The target is the THUMP domain of the putative RNA methyltransferase slr0064 from Synechocystis sp.

Target sequence: LLYRINLWSRLIYRVLMPMATVKAFNAQDLYRSIKKIDWDEYFSPEQTLQINCTGKNPQLNHSHFTALQVKNAIVDQQRDRYQRRSSVDLEQPDIVINAHIHQNHCQLSLDS

Starting minibinder sequence: QTEREILNMLQAFLDYLRNYPDPDVEQARKIARDLRRRNRSPRSRRLIRRIEREIDEIEREQQ

Structure prediction before any mutation:
């Protein structure tokens, strides 16, 4: 439902839909926390992906590296289940995930 | 960003490269180039060179 609403809203305005808040003390903790989420609820390996990361904490202080950890956790879950994964598309992704680091947590949202 | 926080993140990146079974070499190089451009201290540059050597080694093993 949210995915279908997002297609229409791209003509009007951008919408961030909250998904989860997880513990994220460091890169390893972030990876483990993200991998526990059931990503099949949101998209499939046939859809392309982009991760945008904002915010930081003392051990997650480089947005591209943080985004890489989030992406790895998601695609490793897909590989474990399907032996295939979403490709990354930085220009026209099917699914955009925002990961906002605040203190020791990561707030995940689906970006419409 | 304190130098200590930067060094901690650089160490985490190196640990990722050493421990993750199939690191994304292309993305790792992009991140390493960005880190090299942004971090000029002698300690940061030394650790970035170790990261770059690790990426080179992984790339050779994947070929």
């Amino acid at each position: 439902l949210l995915y279908r609403i997002n297609l229409w809203s791209r003509l009007i305005y951008r919408v961030l839909m909250p998904m989860a808040t997880v513990k994220a003390f460091n890169a390893q903790d972030l990876y483990r926390s993200i991998k526990k989420i059931d990503w099949d609820e949101y998209f499939s390996p046939e859809q392309t992906l982009q991760i945008n990361c904002t915010g930081k904490n003392p051990q997650l202080n480089h947005s591209h590296f943080t985004a890489l950890q989030v992406k790895n956790a998601i695609v490793d879950q897909q590989r474990d289940r399907y032996q295939r994964r979403s490709s990354v598309d930085l220009e026209q992704p099917d699914i955009v995930i925002n990961a906002h680091i605040h203190q020791n947590h990561c707030q995940l949202s689906l970006d419409s | 960003q304190t130098e200590r926080e930067i060094l901690n993140m650089l160490q985490a990146f190196l640990d990722y490269l050493r421990n993750y079974p199939d690191p994304d070499v292309e993305q790792a190089r992009k991140i390493a180039r960005d880190l090299r451009r942004r971090n000029r201290s002698p300690r940061s540059r030394r650790l970035i060179r170790r990261i770059e050597r690790e990426i080179d080694e992984i790339e050779r093993e994947q070929q």

All structures and binding effects described here are predicted by computation, not measured in the laboratory.

The first variant, L35H, ranks far worse than the starting design, which serves as the initial reference. L35, in binder helix 2, rests against target H62, whereas the histidine variant has no reliably predicted binding mode. A polar ring may be a poor substitute for this hydrophobic contact.

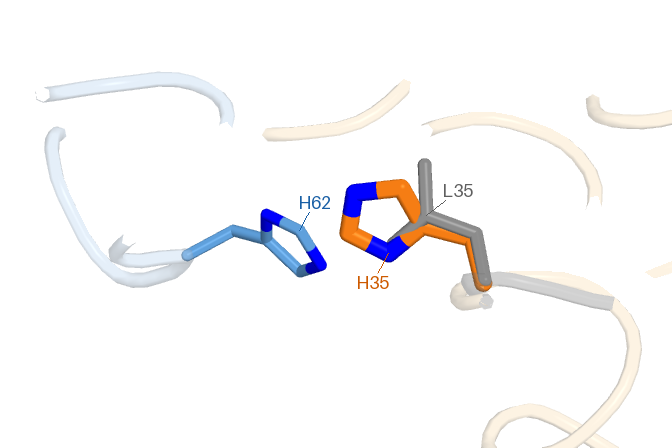
L35H overlaid on the reference pose near target H62, with the old side chain gray, the new one orange and target residues blue. These views use one predicted model apiece and draw its polar contacts as dashes; the text counts only contacts that most of the models share.

L35F scores about level with the reference and is not kept. Phenylalanine preserves the contact with target H62, suggesting room for a larger nonpolar group. Binder M9 shifts from target H62 to Q59, L60 and F65, while binder D24 loses its salt bridge to target K71.

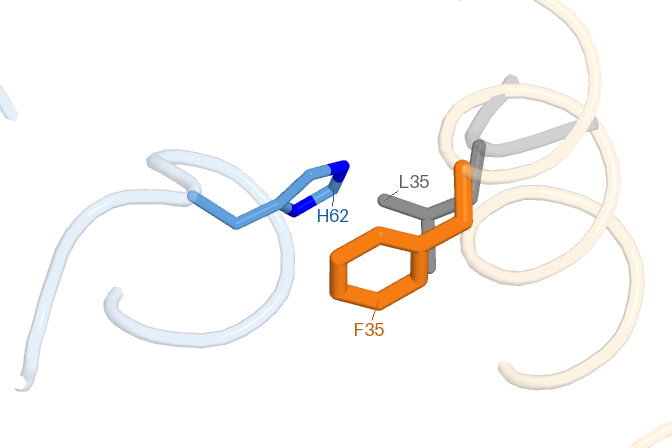
L35F beside target H62.

With D34T, also in helix 2, predicted binding is much weaker. The aspartate hydrogen-bonds to target H62, and the threonine variant cannot be placed with confidence. The shorter, uncharged side chain probably cannot reproduce that bond.

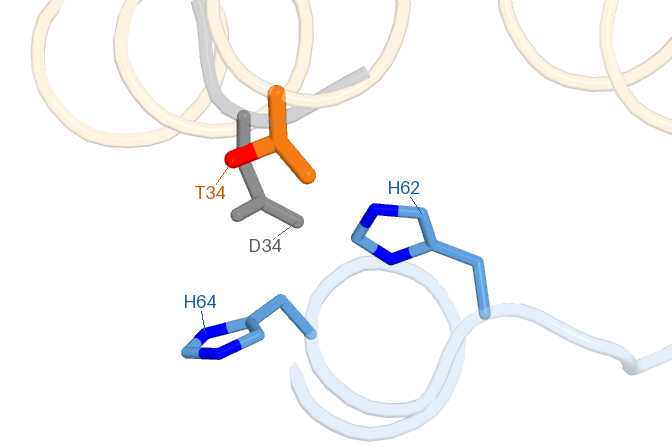
D34T with target H62 and H64.

Q27E, in helix 2, brings a large predicted gain and becomes the reference. Glutamine lies against target L68, whereas glutamate forms a salt bridge with target K71, which no longer pairs with binder D24. Because the two side chains are similar in size, a well-placed negative charge is the likely cause.

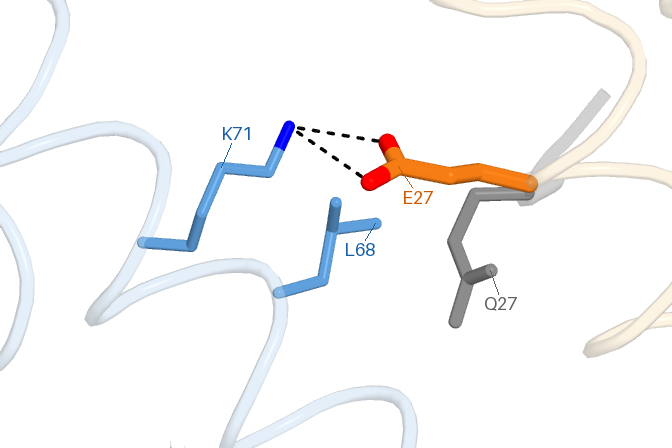
Q27E with target L68 and K71.

The modelled interface improves when K30E and L35F are combined in helix 2, and both are carried forward. K30 has no persistent target contact, and E30 only grazes target H64. F35 keeps the contact with target H62, binder D34 now packs against that histidine too, and binder M9 reaches target Q59 and L60. Neither replacement is tested alone on this reference, so the credit cannot be divided.

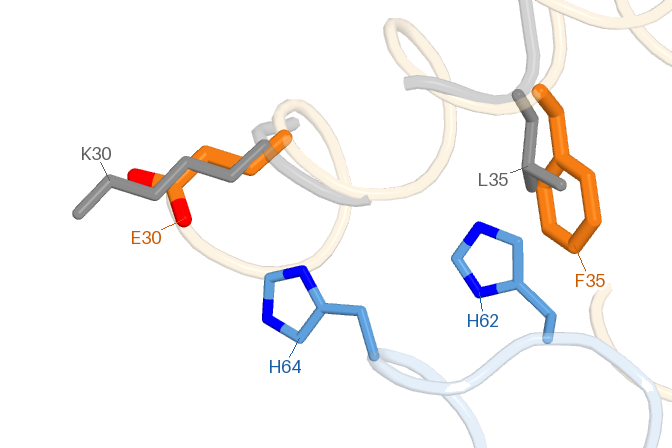
L35F and K30E with target H62 and H64.

Y20N, in the loop after binder helix 1, scores far below the reference. Tyrosine lies against target N72 and D76 and hydrogen-bonds to D76; with asparagine, no dependable complex is predicted. Asparagine can also form hydrogen bonds, but is probably too short to span this gap.

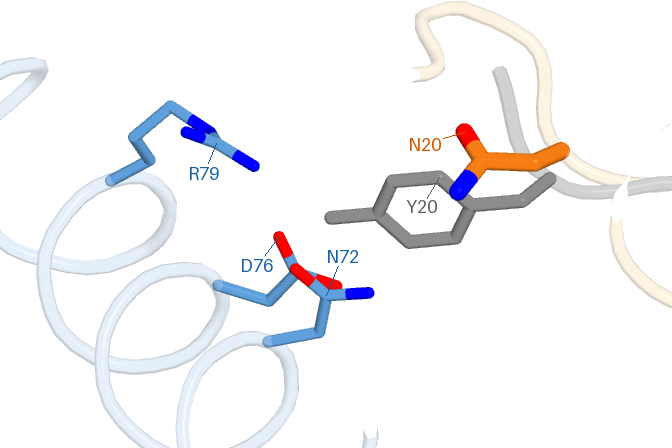
Y20N overlaid on the reference pose, with target N72, D76 and R79.

The loop replacement N39Y ranks better and joins the reference. Asparagine makes no lasting contact with the target, while tyrosine reaches target H62. The added aromatic packing appears to outweigh the contacts that binder M9 loses with target Q59 and L60, and the lost packing of binder D34 against H62.

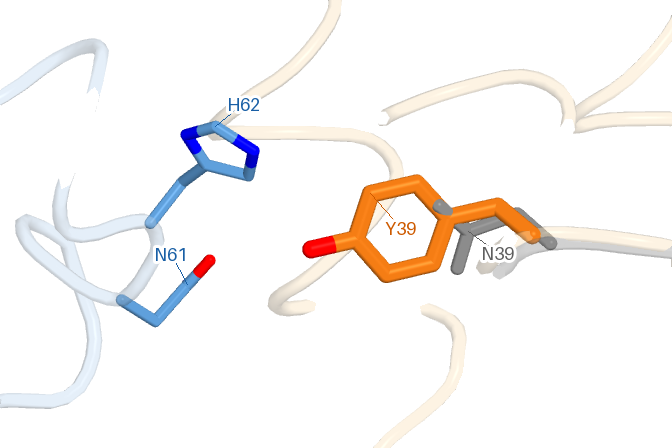
N39Y near target N61 and H62.

Together, Y20R and R38K leave predicted binding essentially unchanged, and neither is adopted. R20 still touches target N72 and forms a salt bridge with target D76, but the nearby positive charge of target R79 may offset this. In helix 2, either residue at position 38 only brushes target H62.

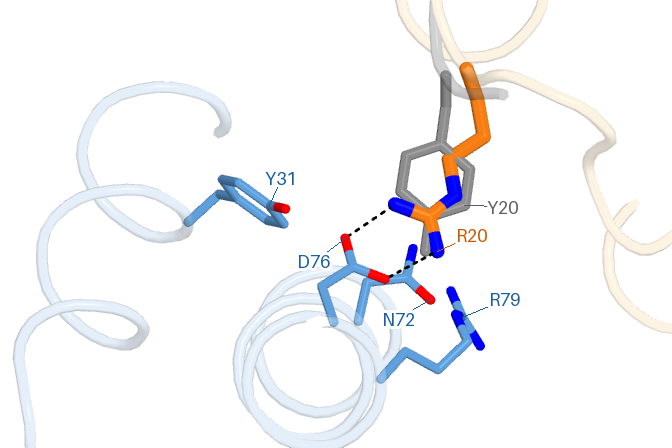
Y20R among target Y31, N72, D76 and R79.

A large predicted loss follows from E5F with F35S. In the reference, E5 of helix 1 lies against target P58 and has a backbone hydrogen bond with target N61, while F35 contacts target H62. The variant's placement is uncertain. A polar residue at position 35 recalls L35H, although either replacement could be responsible.

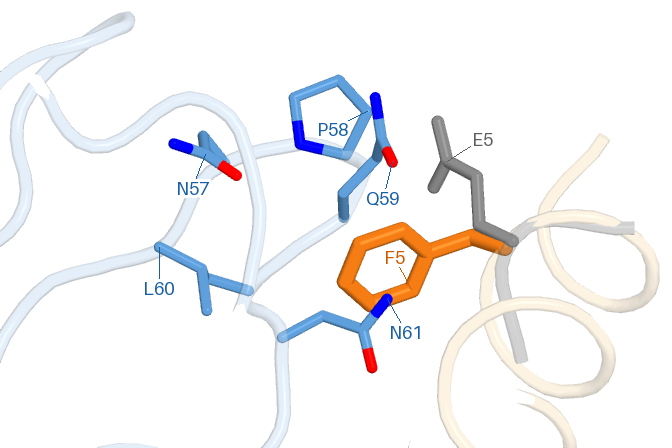
E5F overlaid on the reference pose, beside target residues N57 to N61.

E30S with F35M ranks about the same as the reference, which stands. Serine gives up the glancing contact with target H64, and methionine takes over the packing against target H62. Binder I31 adds a contact with target F65, and binder D34 with target H62 and H64, without evident benefit.

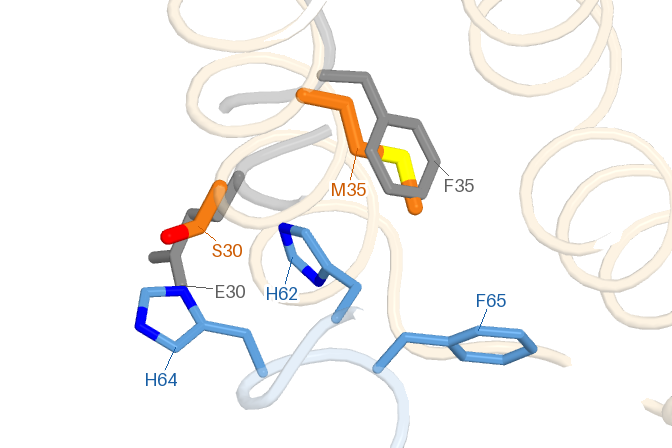
F35M and E30S with target H62, H64 and F65.

F35M alone also scores level and is set aside. Methionine again meets target H62, and binder I31 again reaches target F65, so position 35 seems to need hydrophobic bulk more than a ring. Comparison with the preceding variant suggests that glutamate at position 30 offers little over serine.

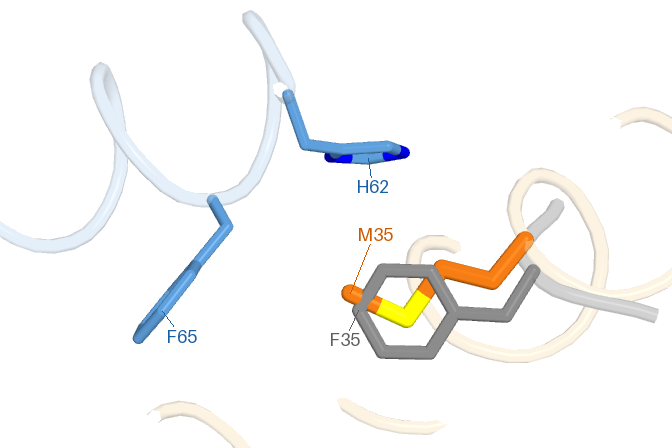
F35M beside target H62 and F65.

With E5I and E27L, the modelled interface deteriorates sharply. I5 loses the packing against target P58 and the backbone hydrogen bond with target N61, which it now scarcely reaches. L27 contacts target L68 and V88 but cannot form a salt bridge with target K71, which pairs with binder D24 again. Losing the charge at position 27 plausibly contributes, given the effect of Q27E, but the replacements are not separated.

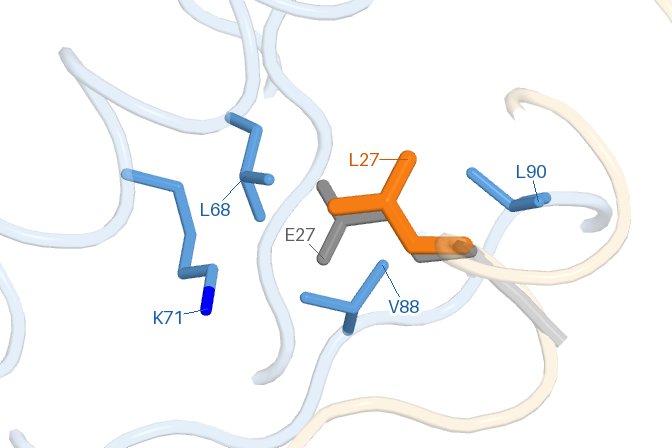
E27L with target L68, K71, V88 and L90, the reference binder overlaid on the variant's pose.

Y20R by itself gives neither a predicted gain nor a loss, so tyrosine stays. Arginine exchanges the hydrogen bond to target D76 for a salt bridge, and both it and binder Y16 hydrogen-bond to target N72. Repulsion from target R79 may again cancel the benefit.

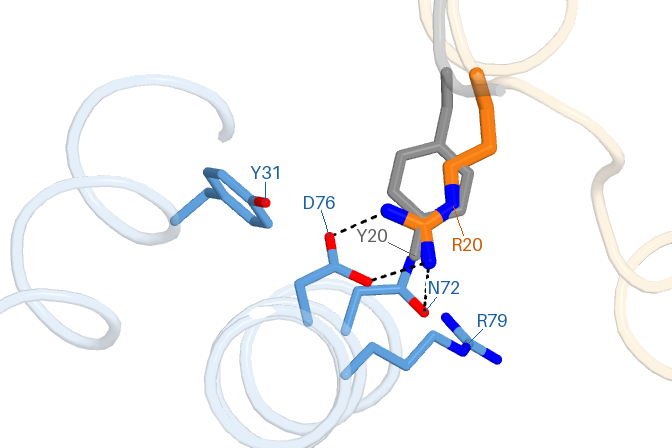
Y20R with target Y31, N72, D76 and R79.

In helix 1, F13Y ranks alongside the reference and is not retained. Either ring packs against target F65, and the added hydroxyl finds no hydrogen-bonding partner on the target.

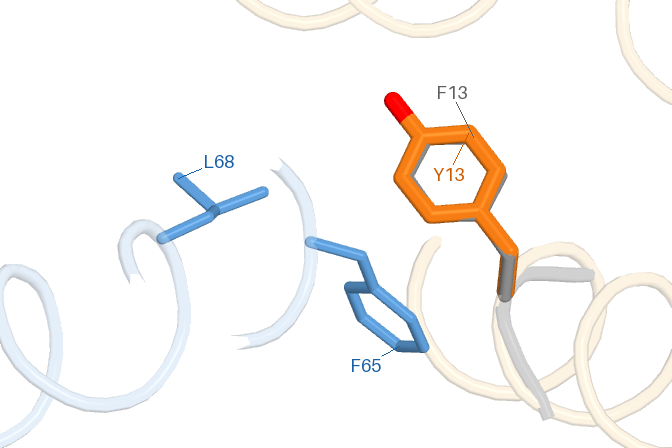
F13Y near target F65 and L68.

Predicted binding is far weaker for A12I with F35N. In the reference, A12 of helix 1 just skims target F65 and F35 rests on target H62; the variant has no convincing docked arrangement. Isoleucine might crowd the interface, and asparagine removes hydrophobic bulk at position 35, but their effects cannot be told apart.

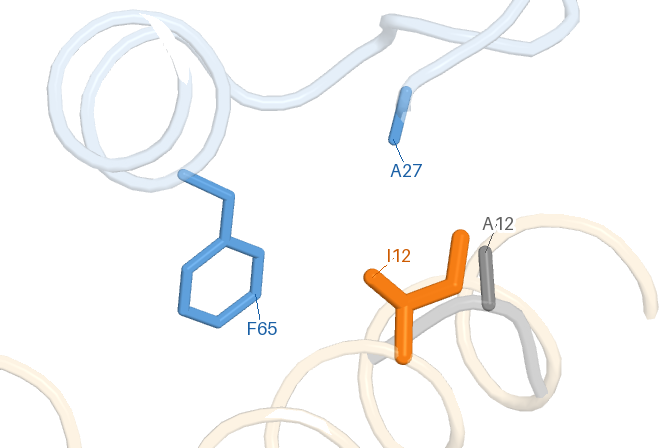
A12I with target A27 and F65.

Q1L with F13L scores far below the reference. The N-terminal residue still touches target N61 and L13 still touches target F65, so the local contacts do not explain the result. Elsewhere, binder E27 loses its salt bridge to target K71, and binder I31 and Y39 lose target L68 and H62, respectively. This suggests a shift of the binder that either replacement could cause.

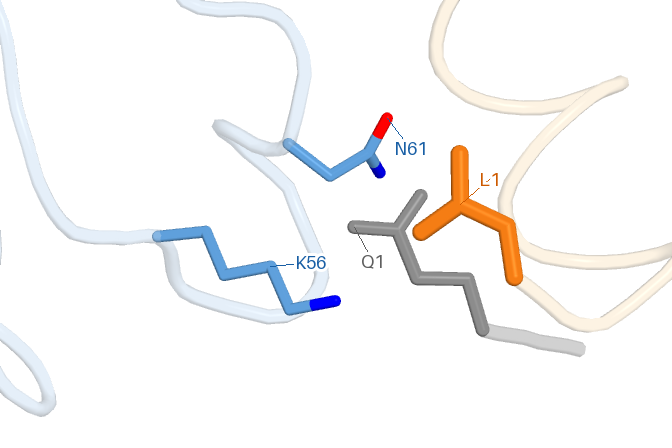
Q1L near target K56 and N61.

E5H leaves the ranking about where it is, and glutamate is kept. Histidine maintains both the packing against target P58 and the backbone hydrogen bond with target N61, so a negative charge appears unnecessary here.

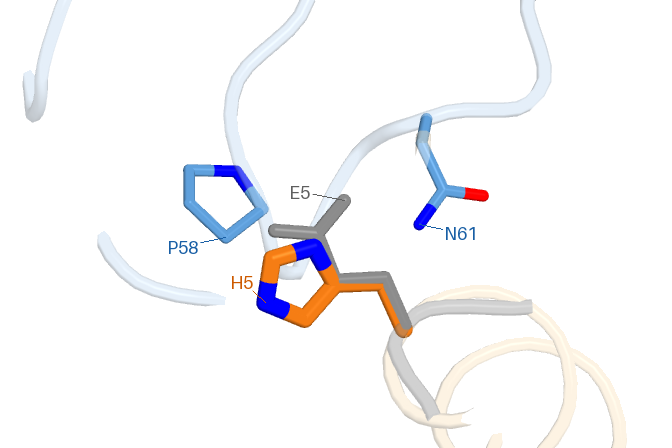
E5H beside target P58 and N61.

I31V with R40K makes no appreciable difference to predicted binding and is not carried forward. In helix 2, the smaller valine keeps the contact with target H64 but loses target L68, while binder Y16 gains a hydrogen bond to target N72. Loop position 40 has no regular target contact with either side chain.

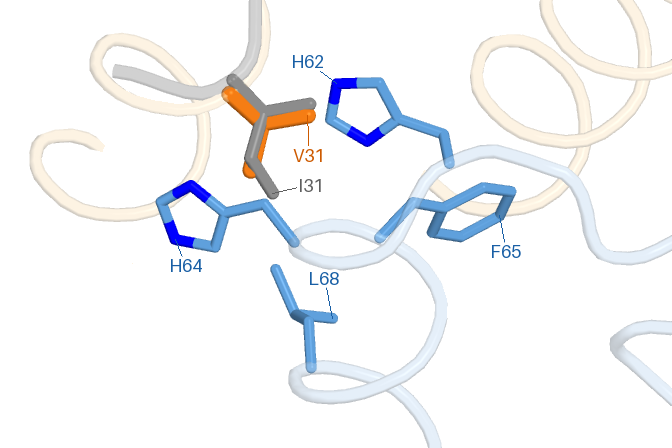
I31V among target H62, H64, F65 and L68.

Q1N scores on a par with the reference, which remains in place. The shorter amide still contacts target N61, suggesting some tolerance of side-chain length at the binder's N terminus.

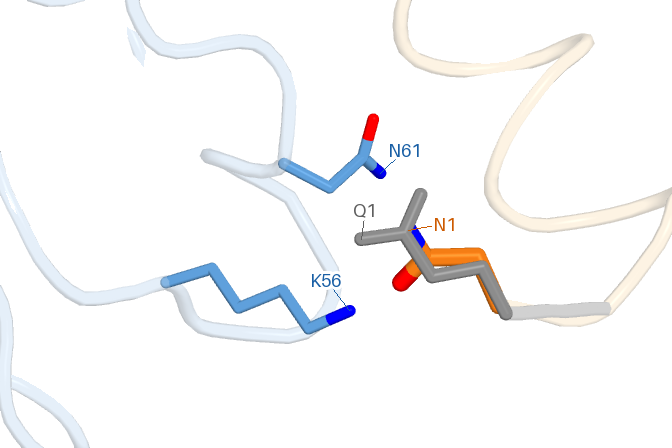
Q1N with target K56 and N61.

The best design overall carries Q27E, K30E, L35F and N39Y. It ranks far better than the start, and its interface is predicted with confidence.

Final sequence: QTEREILNMLQAFLDYLRNYPDPDVEEAREIARDFRRRYRSPRSRRLIRRIEREIDEIEREQQ

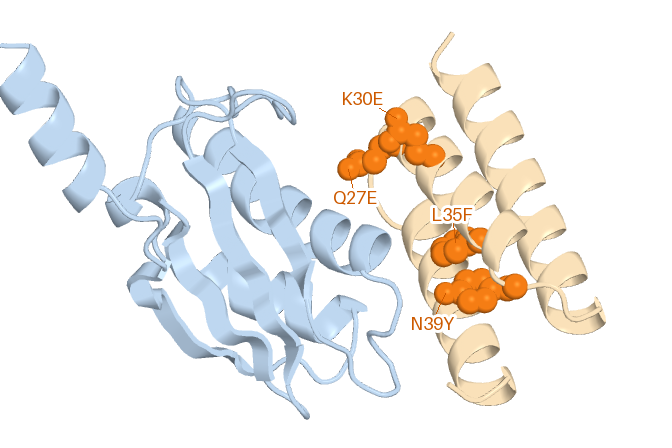
The final complex, with the target pale blue, the binder pale orange and side chains that differ from the start as orange spheres.

The predictions favor a binder that pairs an acidic side chain at position 27 with target K71 and surrounds target H62 with a hydrogen-bonding aspartate at 34, a hydrophobic residue at 35 (leucine, phenylalanine or methionine) and tyrosine at 39. Binder M9, F13, Y16 and I31 supply the packing around target F65 and L68, with tyrosine tolerated at 13 and valine at 31. Position 20 appears to need a long hydrogen-bond donor, tyrosine or arginine, to reach target N72 and D76. Near target N61, the binder accepts glutamine or asparagine at 1 and glutamate or histidine at 5.

The predictions most directly disfavor asparagine at 20, threonine at 34 and histidine at 35. Small polar residues at 35, leucine at 13 or 27, and bulky hydrophobic residues at 1, 5 or 12 also warrant caution, although that evidence comes only from paired replacements.